# Substitutions in a nanobody against a DUF1905 protein

The target is a bacterial DUF1905 domain-containing protein.

Target sequence: MKEPGINYQFSAKVCHHSSSPEMPGWMLVLLPKKLSFEIRKLFKELEEGWGRMKVIAQIGKSEWRTAIWFDTKQGTYLLPIKAEIRKKEQIVKDQVVNIVIMINI

Starting nanobody, numbered sequentially: QVQLQESGGGLVQAGGSLRLSCAASGRGVLIMRMGWYRQAPGKERELVATIGILGSTKYADSVRGRFTIARDNAKNTVYLQMNSLNPEDTAVYYCNAEALSDSDDDAYDYWGQGTQVTVSS

Predicted starting complex, target first:
């Protein structure tokens, strides 16, 4: 069965966010606010928990399964970048990266 | 895998306070949101409070102003300070974490075993 989905392309600045000493290297991206509202308007019924949505993310040549979380204070989705992807794509703090996400059902 | 260890439940008189704690452990995980749900006998599990990785919070209407959620990101621990307890707060309280793991692309929800809170009149 072919996988249906909608791709969104955007650029965003990568922010370093350490949540514990045993999980170094995770970084966060805030999706653009306008894009976040469009995604939520179209796909809010796909959200799980309190604003989590499964996506496939792509940066450069790396593609991986993950999720975005809507943060009500920021008014945007948050996309975490796992350490493996950060290392493969040589991503550093404050770098602006081009990102594709695919929202699938 | 993420393991959640809850503590702080027990028996307390109406008007009293309790502080619940939940510590998350696991390698290669990023915890995007932690929170507390509760389930009284014969009722559905309901949200009590959540706190996100950037500090945004949400409370059920029935606890707002009485309960405070806080998170220590360095310890992956969430706390629920419960003040002005009444018998309607009696329930099993479950810790929840929404997290990502380096080793598991599709598992995002983790639950504790639950801790009983009983408020006597």
């Amino acid at each position: 069965m072919k996988e249906p989905g909608i791709n969104y392309q955007f650029s965003a600045k990568v922010c370093h966010h350490s949540s514990s000493p045993e999980m170094p290297g995770w970084m966060l991206v805030l999706l653009p606010k306008k894009l976040s509202f469009e995604i939520r308007k179209l796909f809010k019924e796909l959200e799980e928990g309190w604003g989590r949505m499964k996506v496939i993310a792509q940066i450069g040549k790396s593609e991986w399964r993950t999720a975005i979380w809507f943060d009500t204070k920021q008014g945007t989705y948050l996309l975490p970048i796992k350490a493996e992807i950060r290392k493969k794509e040589q991503i550093v703090k404050d770098q602006v990266v081009n990102i594709v996400i695919m929202i699938n059902i | 895998q993420v393991q959640l260890q809850e503590s702080g439940g027990g028996l307390v008189q109406a008007g009293g306070s309790l502080r619940l704690s939940c510590a998350a452990s696991g390698r290669g995980v990023l915890i995007m949101r932690m929170g507390w749900y509760r389930q009284a006998p014969g009722k559905e599990r309901e949200l009590v409070a959540t706190i996100g990785i950037l500090g945004s919070t949400k409370y059920a209407d029935s606890v707002r102003g009485r309960f405070t959620i806080a998170r220590d990101n360095a310890k992956n621990t969430v706390y629920l300070q419960m003040n002005s307890l009444n018998p309607e707060d009696t329930a099993v309280y479950y810790c929840n974490a929404e997290a990502l793991s380096d080793s598991d692309d599709d598992a995002y929800d983790y639950w504790g075993q639950g801790t009983q809170v009983t408020v006597s009149s």

All structures and outcomes here are computed predictions, not laboratory measurements.

## p.Arg33Trp and p.Thr50Met

Q: Binder Arg33 hydrogen-bonds to the backbone of target Trp50 and Phe70, while binder Thr50 grazes Trp50. After these substitutions, is the binder predicted to attach better?

A: Yes, and this design becomes the baseline. Trp33 keeps the bond to target Trp50 and lies against it and Trp69, while Met50 also meets Trp50. Together they probably bury these rings better.

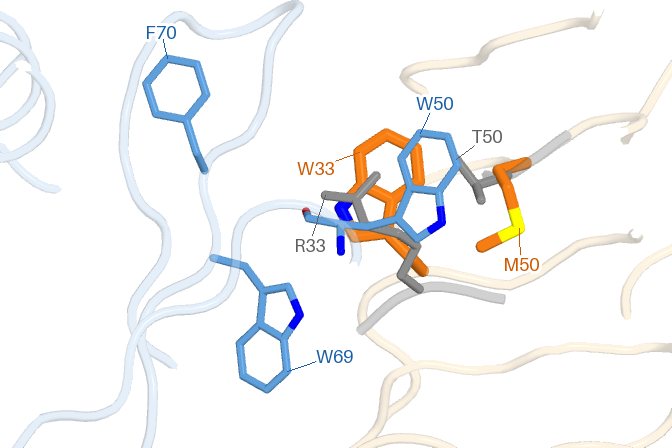
Substitutions p.Arg33Trp and p.Thr50Met, old side chains gray and new orange, with target Trp50, Trp69 and Phe70 in blue. In every panel, a dashed line is a polar contact in that particular model; the text counts only contacts that most of the models share.

## p.Leu54Phe and p.Ala99Asp

Q: Binder Leu54 rests on target Leu28, Gln74 and Leu78, and binder Ala99 brushes target Trp69. Where is this design predicted to land relative to the baseline?

A: Far below it. No reliable pose emerges, so contacts cannot explain why.

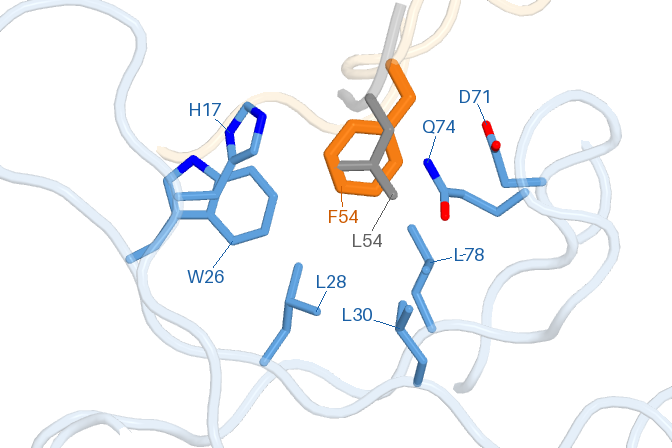
Substitution p.Leu54Phe with target Leu28, Gln74 and Leu78.

## p.Gly28Trp and p.Met50Thr

Q: Binder Gly28 makes a backbone hydrogen bond to target Trp26, and binder Met50 touches target Trp50. What happens to predicted binding?

A: It falls sharply. Trp28 trades that bond for contact with target Pro24, while Thr50 still reaches Trp50. Added bulk at 28 or thinner cover at 50 could be responsible.

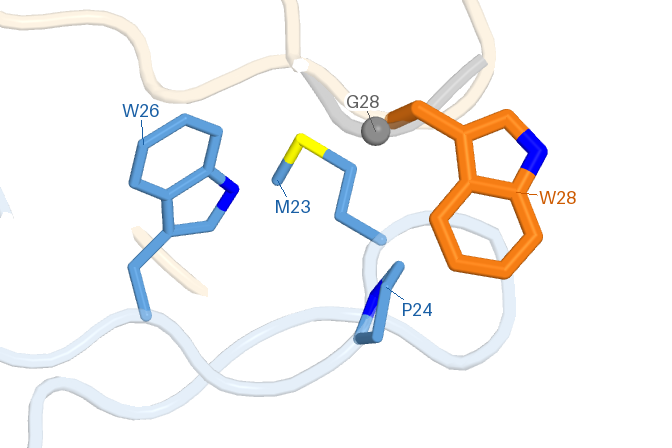
Substitution p.Gly28Trp with target Met23, Pro24 and Trp26.

## p.Met50Phe, p.Leu54Phe, p.Ser56Gly and p.Tyr108Leu

Q: Binder Met50 touches target Trp50; Leu54, target Leu78; Ser56, target Asp71 and Lys73; and Tyr108, target Arg52 and Trp69. Should we expect better attachment?

A: No, the prediction is much worse. Both phenylalanines keep their predecessors' partners, but Gly56 loses the serine's hydrogen bonds and Leu108 scarcely reaches the target. These losses may contribute.

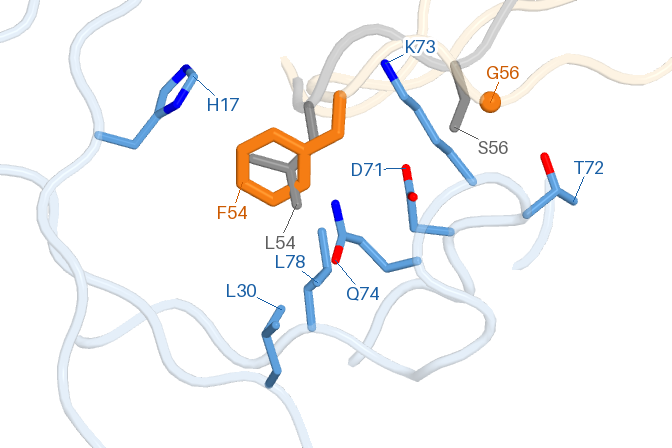
Substitutions p.Leu54Phe and p.Ser56Gly with target Asp71, Lys73 and Leu78.

## p.Ile53Ser and p.Asp109Leu

Q: In the binder's CDR2, Ile53 sits against target His17 and Leu28, while binder Asp109 skims target Arg52. Where does the prediction land?

A: Far below the baseline. Ser53 makes only glancing contact and Leu109 nothing steady. Serine is plausibly too small and polar to replace isoleucine here.

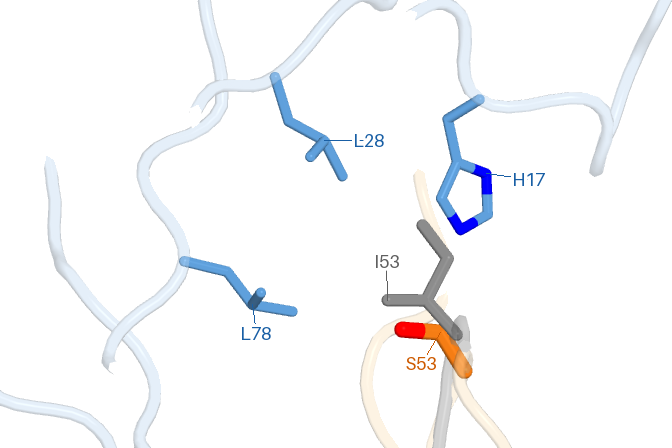
Substitution p.Ile53Ser with target His17, Leu28 and Leu78.

## p.Val29Ser, p.Met32Ile, p.Leu100Ile and p.Asp102Glu

Q: Binder Met32 and Leu100 both contact target Trp69 and Pro80, while binder Val29 and Asp102 graze target Trp26. What happens to predicted binding?

A: It goes up, giving a new baseline. Ile32 keeps only target Trp69, Ile100 adds target Thr66, and Ser29 stays peripheral. Glu102 reaches target Trp26, Lys82 and the Ala83 backbone. Its extra length may help, though no substitution is isolated.

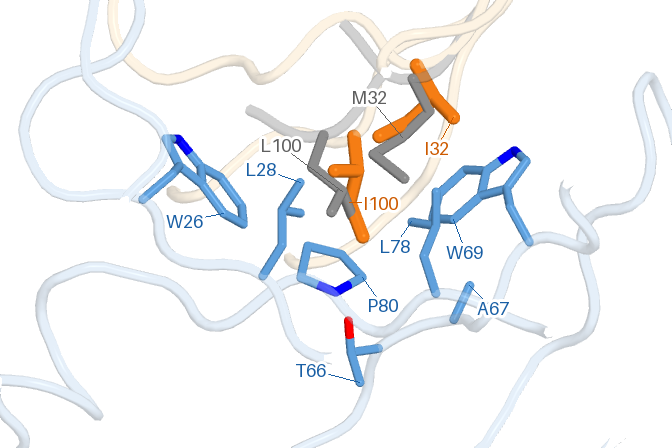
Substitutions p.Leu100Ile and p.Met32Ile with target Trp26, Thr66, Trp69 and Pro80.

## p.Glu98Trp and p.Ile100Trp

Q: In CDR3, binder Glu98 bonds to target Trp50, Arg52 and Trp69, and Ile100 meets target Trp26, Thr66, Trp69 and Pro80. Is attachment predicted to improve?

A: No, it worsens greatly. Trp98 retains only target Trp50, and Trp100 loses target Pro80. The large rings probably fit poorly together.

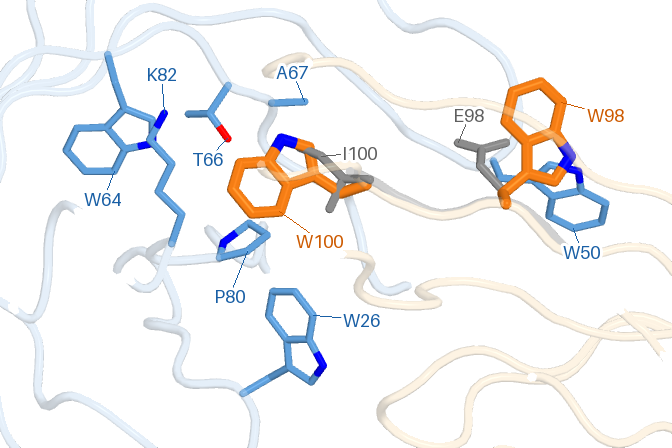
Substitutions p.Ile100Trp and p.Glu98Trp with target Trp26, Trp50 and Pro80.

## p.Gly28Asn, p.Leu54Val, p.Ser56Asp and p.Glu102Leu

Q: Binder Gly28 skims target Trp26, binder Leu54 and Ser56 engage target Asp71, and Glu102 meets target Lys82. Where does this design land?

A: Far below the baseline, without a dependable predicted pose. Repulsion between binder Asp56 and target Asp71 is one guess.

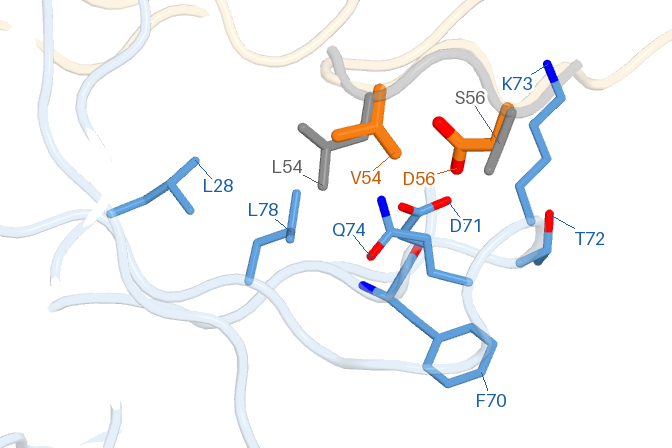
Substitutions p.Leu54Val and p.Ser56Asp with target Asp71, Thr72 and Leu78.

## p.Met50Pro and p.Asp105Pro

Q: Binder Met50 leans on target Trp50, and binder Asp105 forms a salt bridge with target Lys82. What happens to binding?

A: It is predicted to go down. Pro50 still touches Trp50, but binder Lys58 lets go of it, and Pro105 finds no steady partner. The rigid prolines may disturb the backbone.

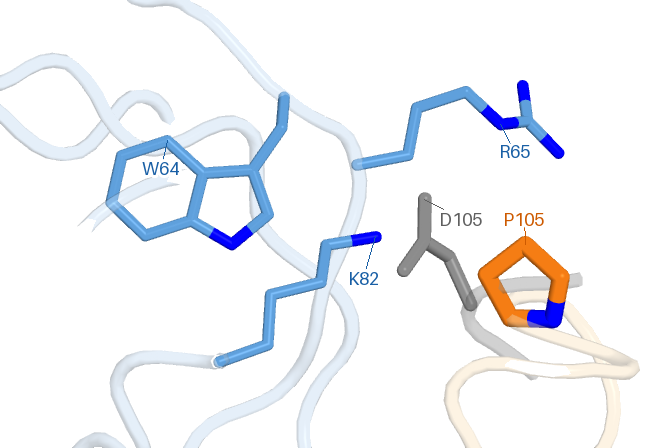
Substitution p.Asp105Pro with target Trp64, Arg65 and Lys82.

## p.Gly28Leu, p.Asn96Lys, p.Ser101Asn and p.Asp106Glu

Q: Binder Gly28 and Ser101 only brush target Trp26; Asn96, target Trp50; and Asp106, target Lys54. Where does the prediction land?

A: On par, so the baseline stays. Binder Leu28 gains target Met23 and Lys96 settles against target Trp50, while binder Ser56 loses its bonds to target Thr72. Gains and losses may cancel.

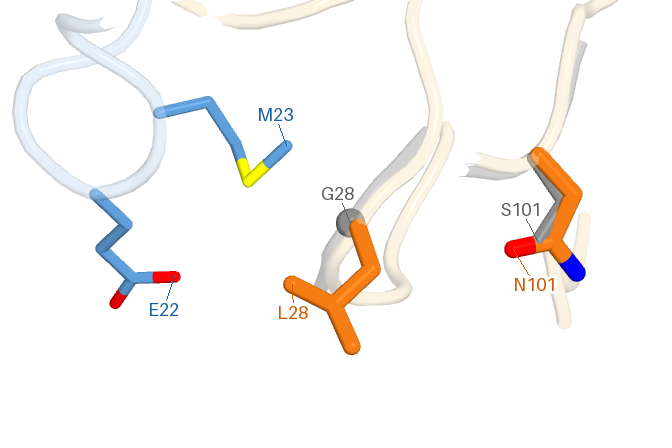
Substitutions p.Gly28Leu and p.Ser101Asn with target Glu22 and Met23.

## p.Ser29Phe, p.Trp33Arg, p.Met50Thr and p.Tyr108His

Q: Binder Trp33 and Met50 hold target Trp50, while binder Ser29 and Tyr108 now touch little. Is the binder expected to attach better?

A: No, less well. Arg33 and Thr50 still touch Trp50, but position 33 loses its hydrogen bond. Phe29 and His108 remain peripheral, suggesting that restoring the starting pair does the harm.

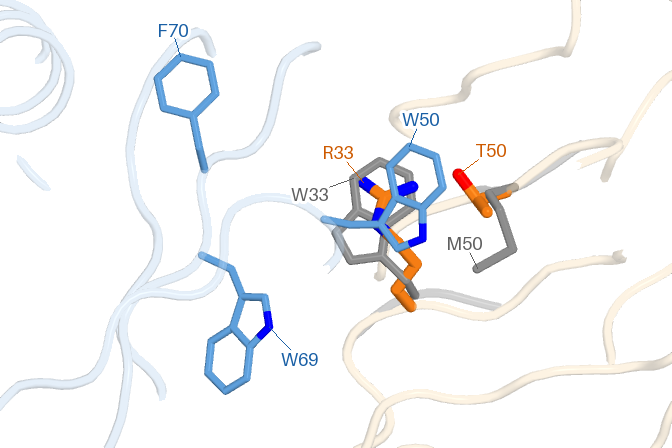
Substitutions p.Trp33Arg and p.Met50Thr with target Trp50, Trp69 and Phe70.

## p.Leu30Ile and p.Glu98Asp

Q: Binder Leu30 rests on target Trp26, and binder Glu98 pairs with target Arg52. What happens to predicted binding?

A: It stays about level, and the baseline stands. Ile30 adds target Leu28 and Pro80, while Asp98 keeps the salt bridge and hydrogen bonds. Similar chemistry probably explains the tolerance.

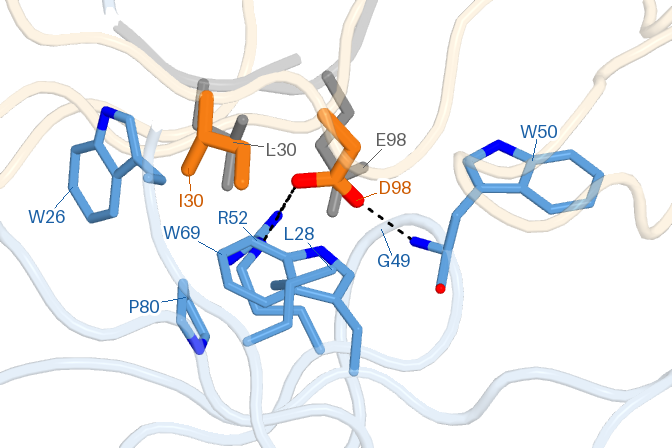
Substitutions p.Glu98Asp and p.Leu30Ile with target Trp26, Arg52 and Trp69.

## p.Leu30Phe, p.Met50Tyr, p.Ser56Gln and p.Glu98Trp

Q: Binder Leu30 contacts target Trp26, binder Met50 and Glu98 share target Trp50, and Ser56 bonds to target Asp71. Does modelled attachment improve?

A: No, it is far poorer, and no trustworthy pose appears. Every substitution adds bulk, so crowding is plausible but unconfirmed.

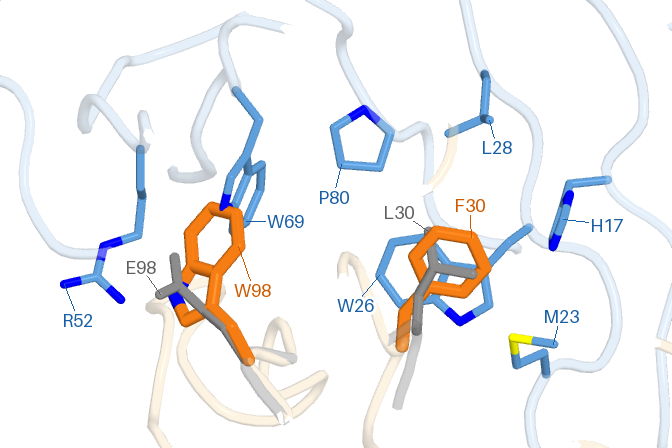
Substitutions p.Glu98Trp and p.Leu30Phe laid onto the earlier pose, with target Trp26, Arg52 and Trp69.

## p.Trp33Val and p.Ser56Gln

Q: Binder Trp33 hydrogen-bonds to target Trp50, and Ser56 to target Asp71, Thr72 and Lys73. Where does the prediction land?

A: Below the baseline. Val33 touches Trp50 without that bond, and Gln56 bonds only to Thr72. Valine's side chain cannot donate a hydrogen bond, and glutamine may be too long for this target loop.

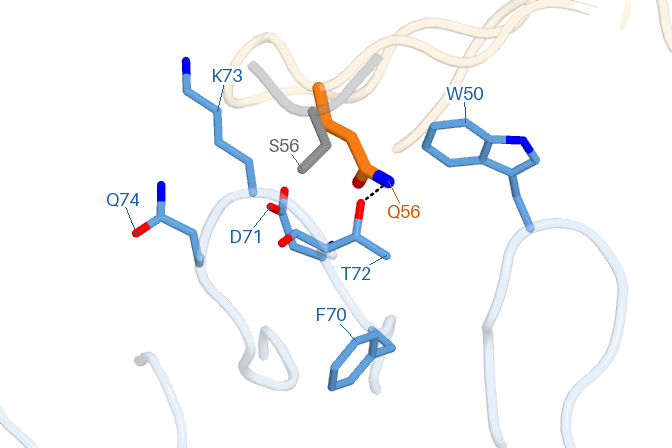
Substitution p.Ser56Gln with target Asp71, Thr72 and Lys73.

## p.Gly28Val and p.Glu102Leu

Q: Binder Gly28 grazes target Glu22 and Trp26, while Glu102 meets target Trp26, Lys82 and the Ala83 backbone. What happens to predicted binding?

A: It drops steeply. Neither new residue makes steady contact. Since an earlier design tolerates leucine at 28, losing glutamate's polar reach seems the likelier cause.

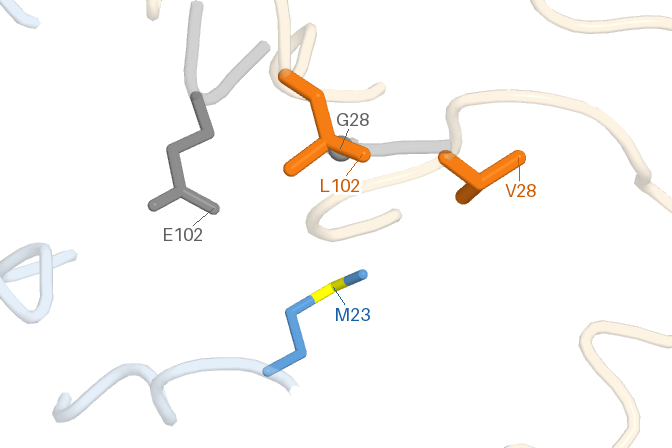
Substitutions p.Glu102Leu and p.Gly28Val with target Met23, the old binder laid onto the new pose.

## p.Glu98Val and p.Ser101Leu

Q: Binder Glu98 has a salt bridge to target Arg52 and hydrogen bonds to target Trp50 and Trp69, while Ser101 brushes target Trp26. Is the binder predicted to attach better?

A: Yes, and this becomes the baseline. Val98 gives up those bonds and nestles against target Trp50 and Trp69, while Leu101 remains marginal. A compact nonpolar group may suit these rings better than a charge that must shed water, although Leu101 could contribute.

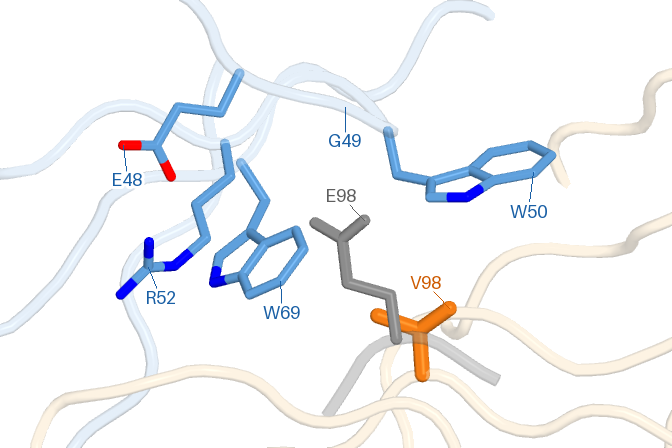
Substitution p.Glu98Val with target Trp50, Arg52 and Trp69.

## p.Ile32Lys, p.Met50Leu, p.Leu101Ile and p.Glu102Tyr

Q: Binder Ile32 meets target Trp69; Met50, target Trp50; and Glu102, target Lys82 through Glu84. Leu101 skims target Trp26. Where does the prediction land?

A: Far below the baseline, with a shifted pose. Lys32 and Leu50 keep their partners, Ile101 has none, and Tyr102 moves to target Pro24. Lost backbone bonds at 102 or the charge at 32 may be responsible.

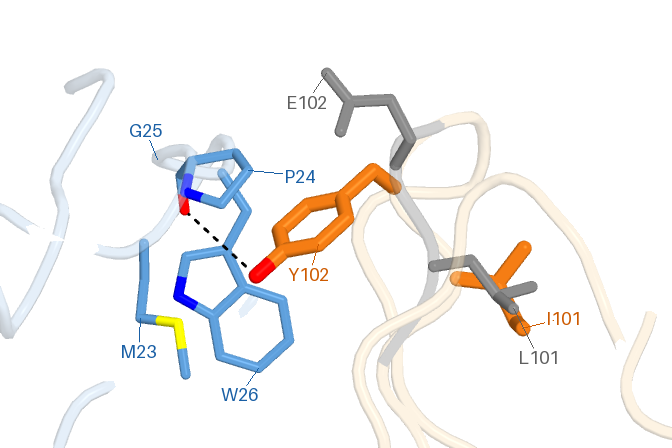
Substitutions p.Glu102Tyr and p.Leu101Ile with target Pro24 and Trp26, the old binder laid onto the new pose.

## p.Ser29Glu and p.Asp105Leu

Q: Binder Ser29 and Asp105 make backbone hydrogen bonds to target Trp26 and Arg52, respectively. What happens to predicted binding?

A: It goes down. Leu105 preserves its contacts, but Glu29 loses its bond, and binder Glu102 slips from target Lys82 and Glu84. Either loss may matter.

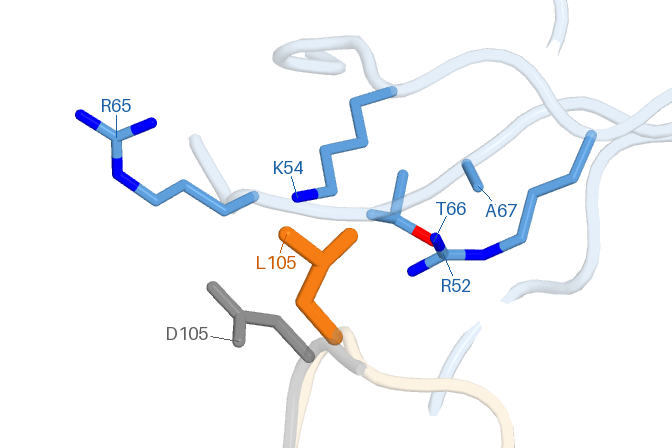
Substitution p.Asp105Leu with target Arg52 and Arg65.

## p.Leu30Tyr and p.Gly55Asn

Q: Binder Leu30 fits among target His17, Trp26 and Pro80, and Gly55 brushes target Asp71 and Lys73. Is better attachment predicted?

A: No, much worse. Tyr30 lies against target Gly25 and Trp26, leaving His17 and Pro80, while Asn55 hardly engages. Tyrosine may be too large for leucine's niche.

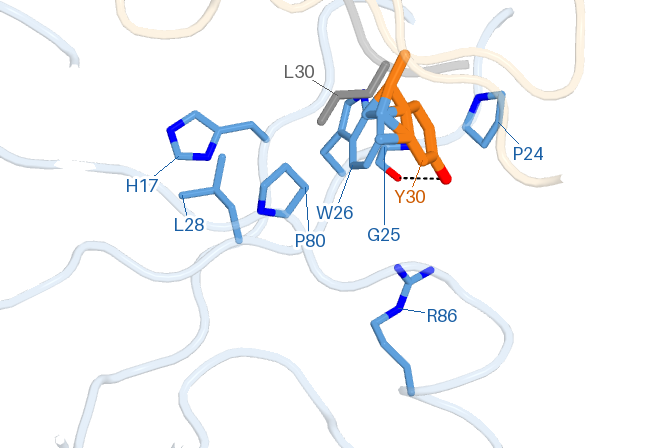
Substitution p.Leu30Tyr with target His17, Gly25, Trp26 and Pro80.

## What this target wants

The best design carries p.Val29Ser, p.Met32Ile, p.Arg33Trp, p.Thr50Met, p.Glu98Val, p.Leu100Ile, p.Ser101Leu and p.Asp102Glu. It is predicted to bind far better than the start, with a confidently modelled interface.

Final sequence: QVQLQESGGGLVQAGGSLRLSCAASGRGSLIIWMGWYRQAPGKERELVAMIGILGSTKYADSVRGRFTIARDNAKNTVYLQMNSLNPEDTAVYYCNAVAILESDDDAYDYWGQGTQVTVSS

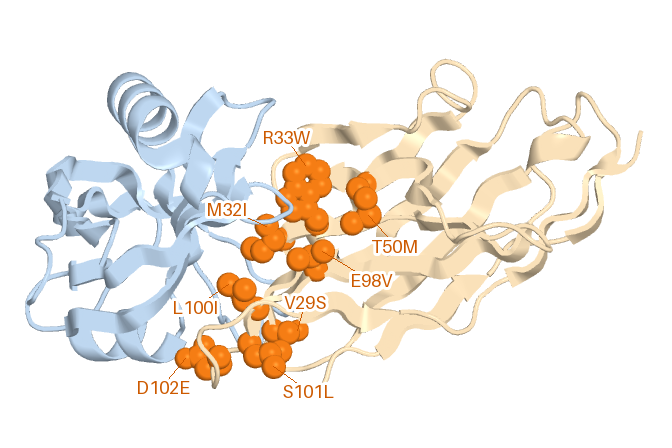
The final complex, target pale blue and binder pale orange, with side chains that differ from the start as orange spheres.

The predictions favor nonpolar cover for the target's tryptophans. Binder Trp33, Met50 and Val98 surround target Trp50, with Ile32 helping to cover target Trp69. Binder Leu30 and Ile100 supply medium, branched side chains against target Trp26 and Pro80, while Ile53 and Leu54 meet target His17 and Leu78.

Around this core they favor well-placed polar groups: a short Ser56 for the target's Asp71 to Lys73 stretch, and a longer Glu102 for the target backbone at Ala83 and Glu84. A salt bridge from binder position 98 appears dispensable.

Because the substitutions come in groups, individual lessons remain inferences. Still, the predictions favor keeping tryptophan at binder position 33 and avoiding aromatic bulk at 30, 54, 98 and 100, serine at 53, and the loss of hydrogen bonds from 56 or 102.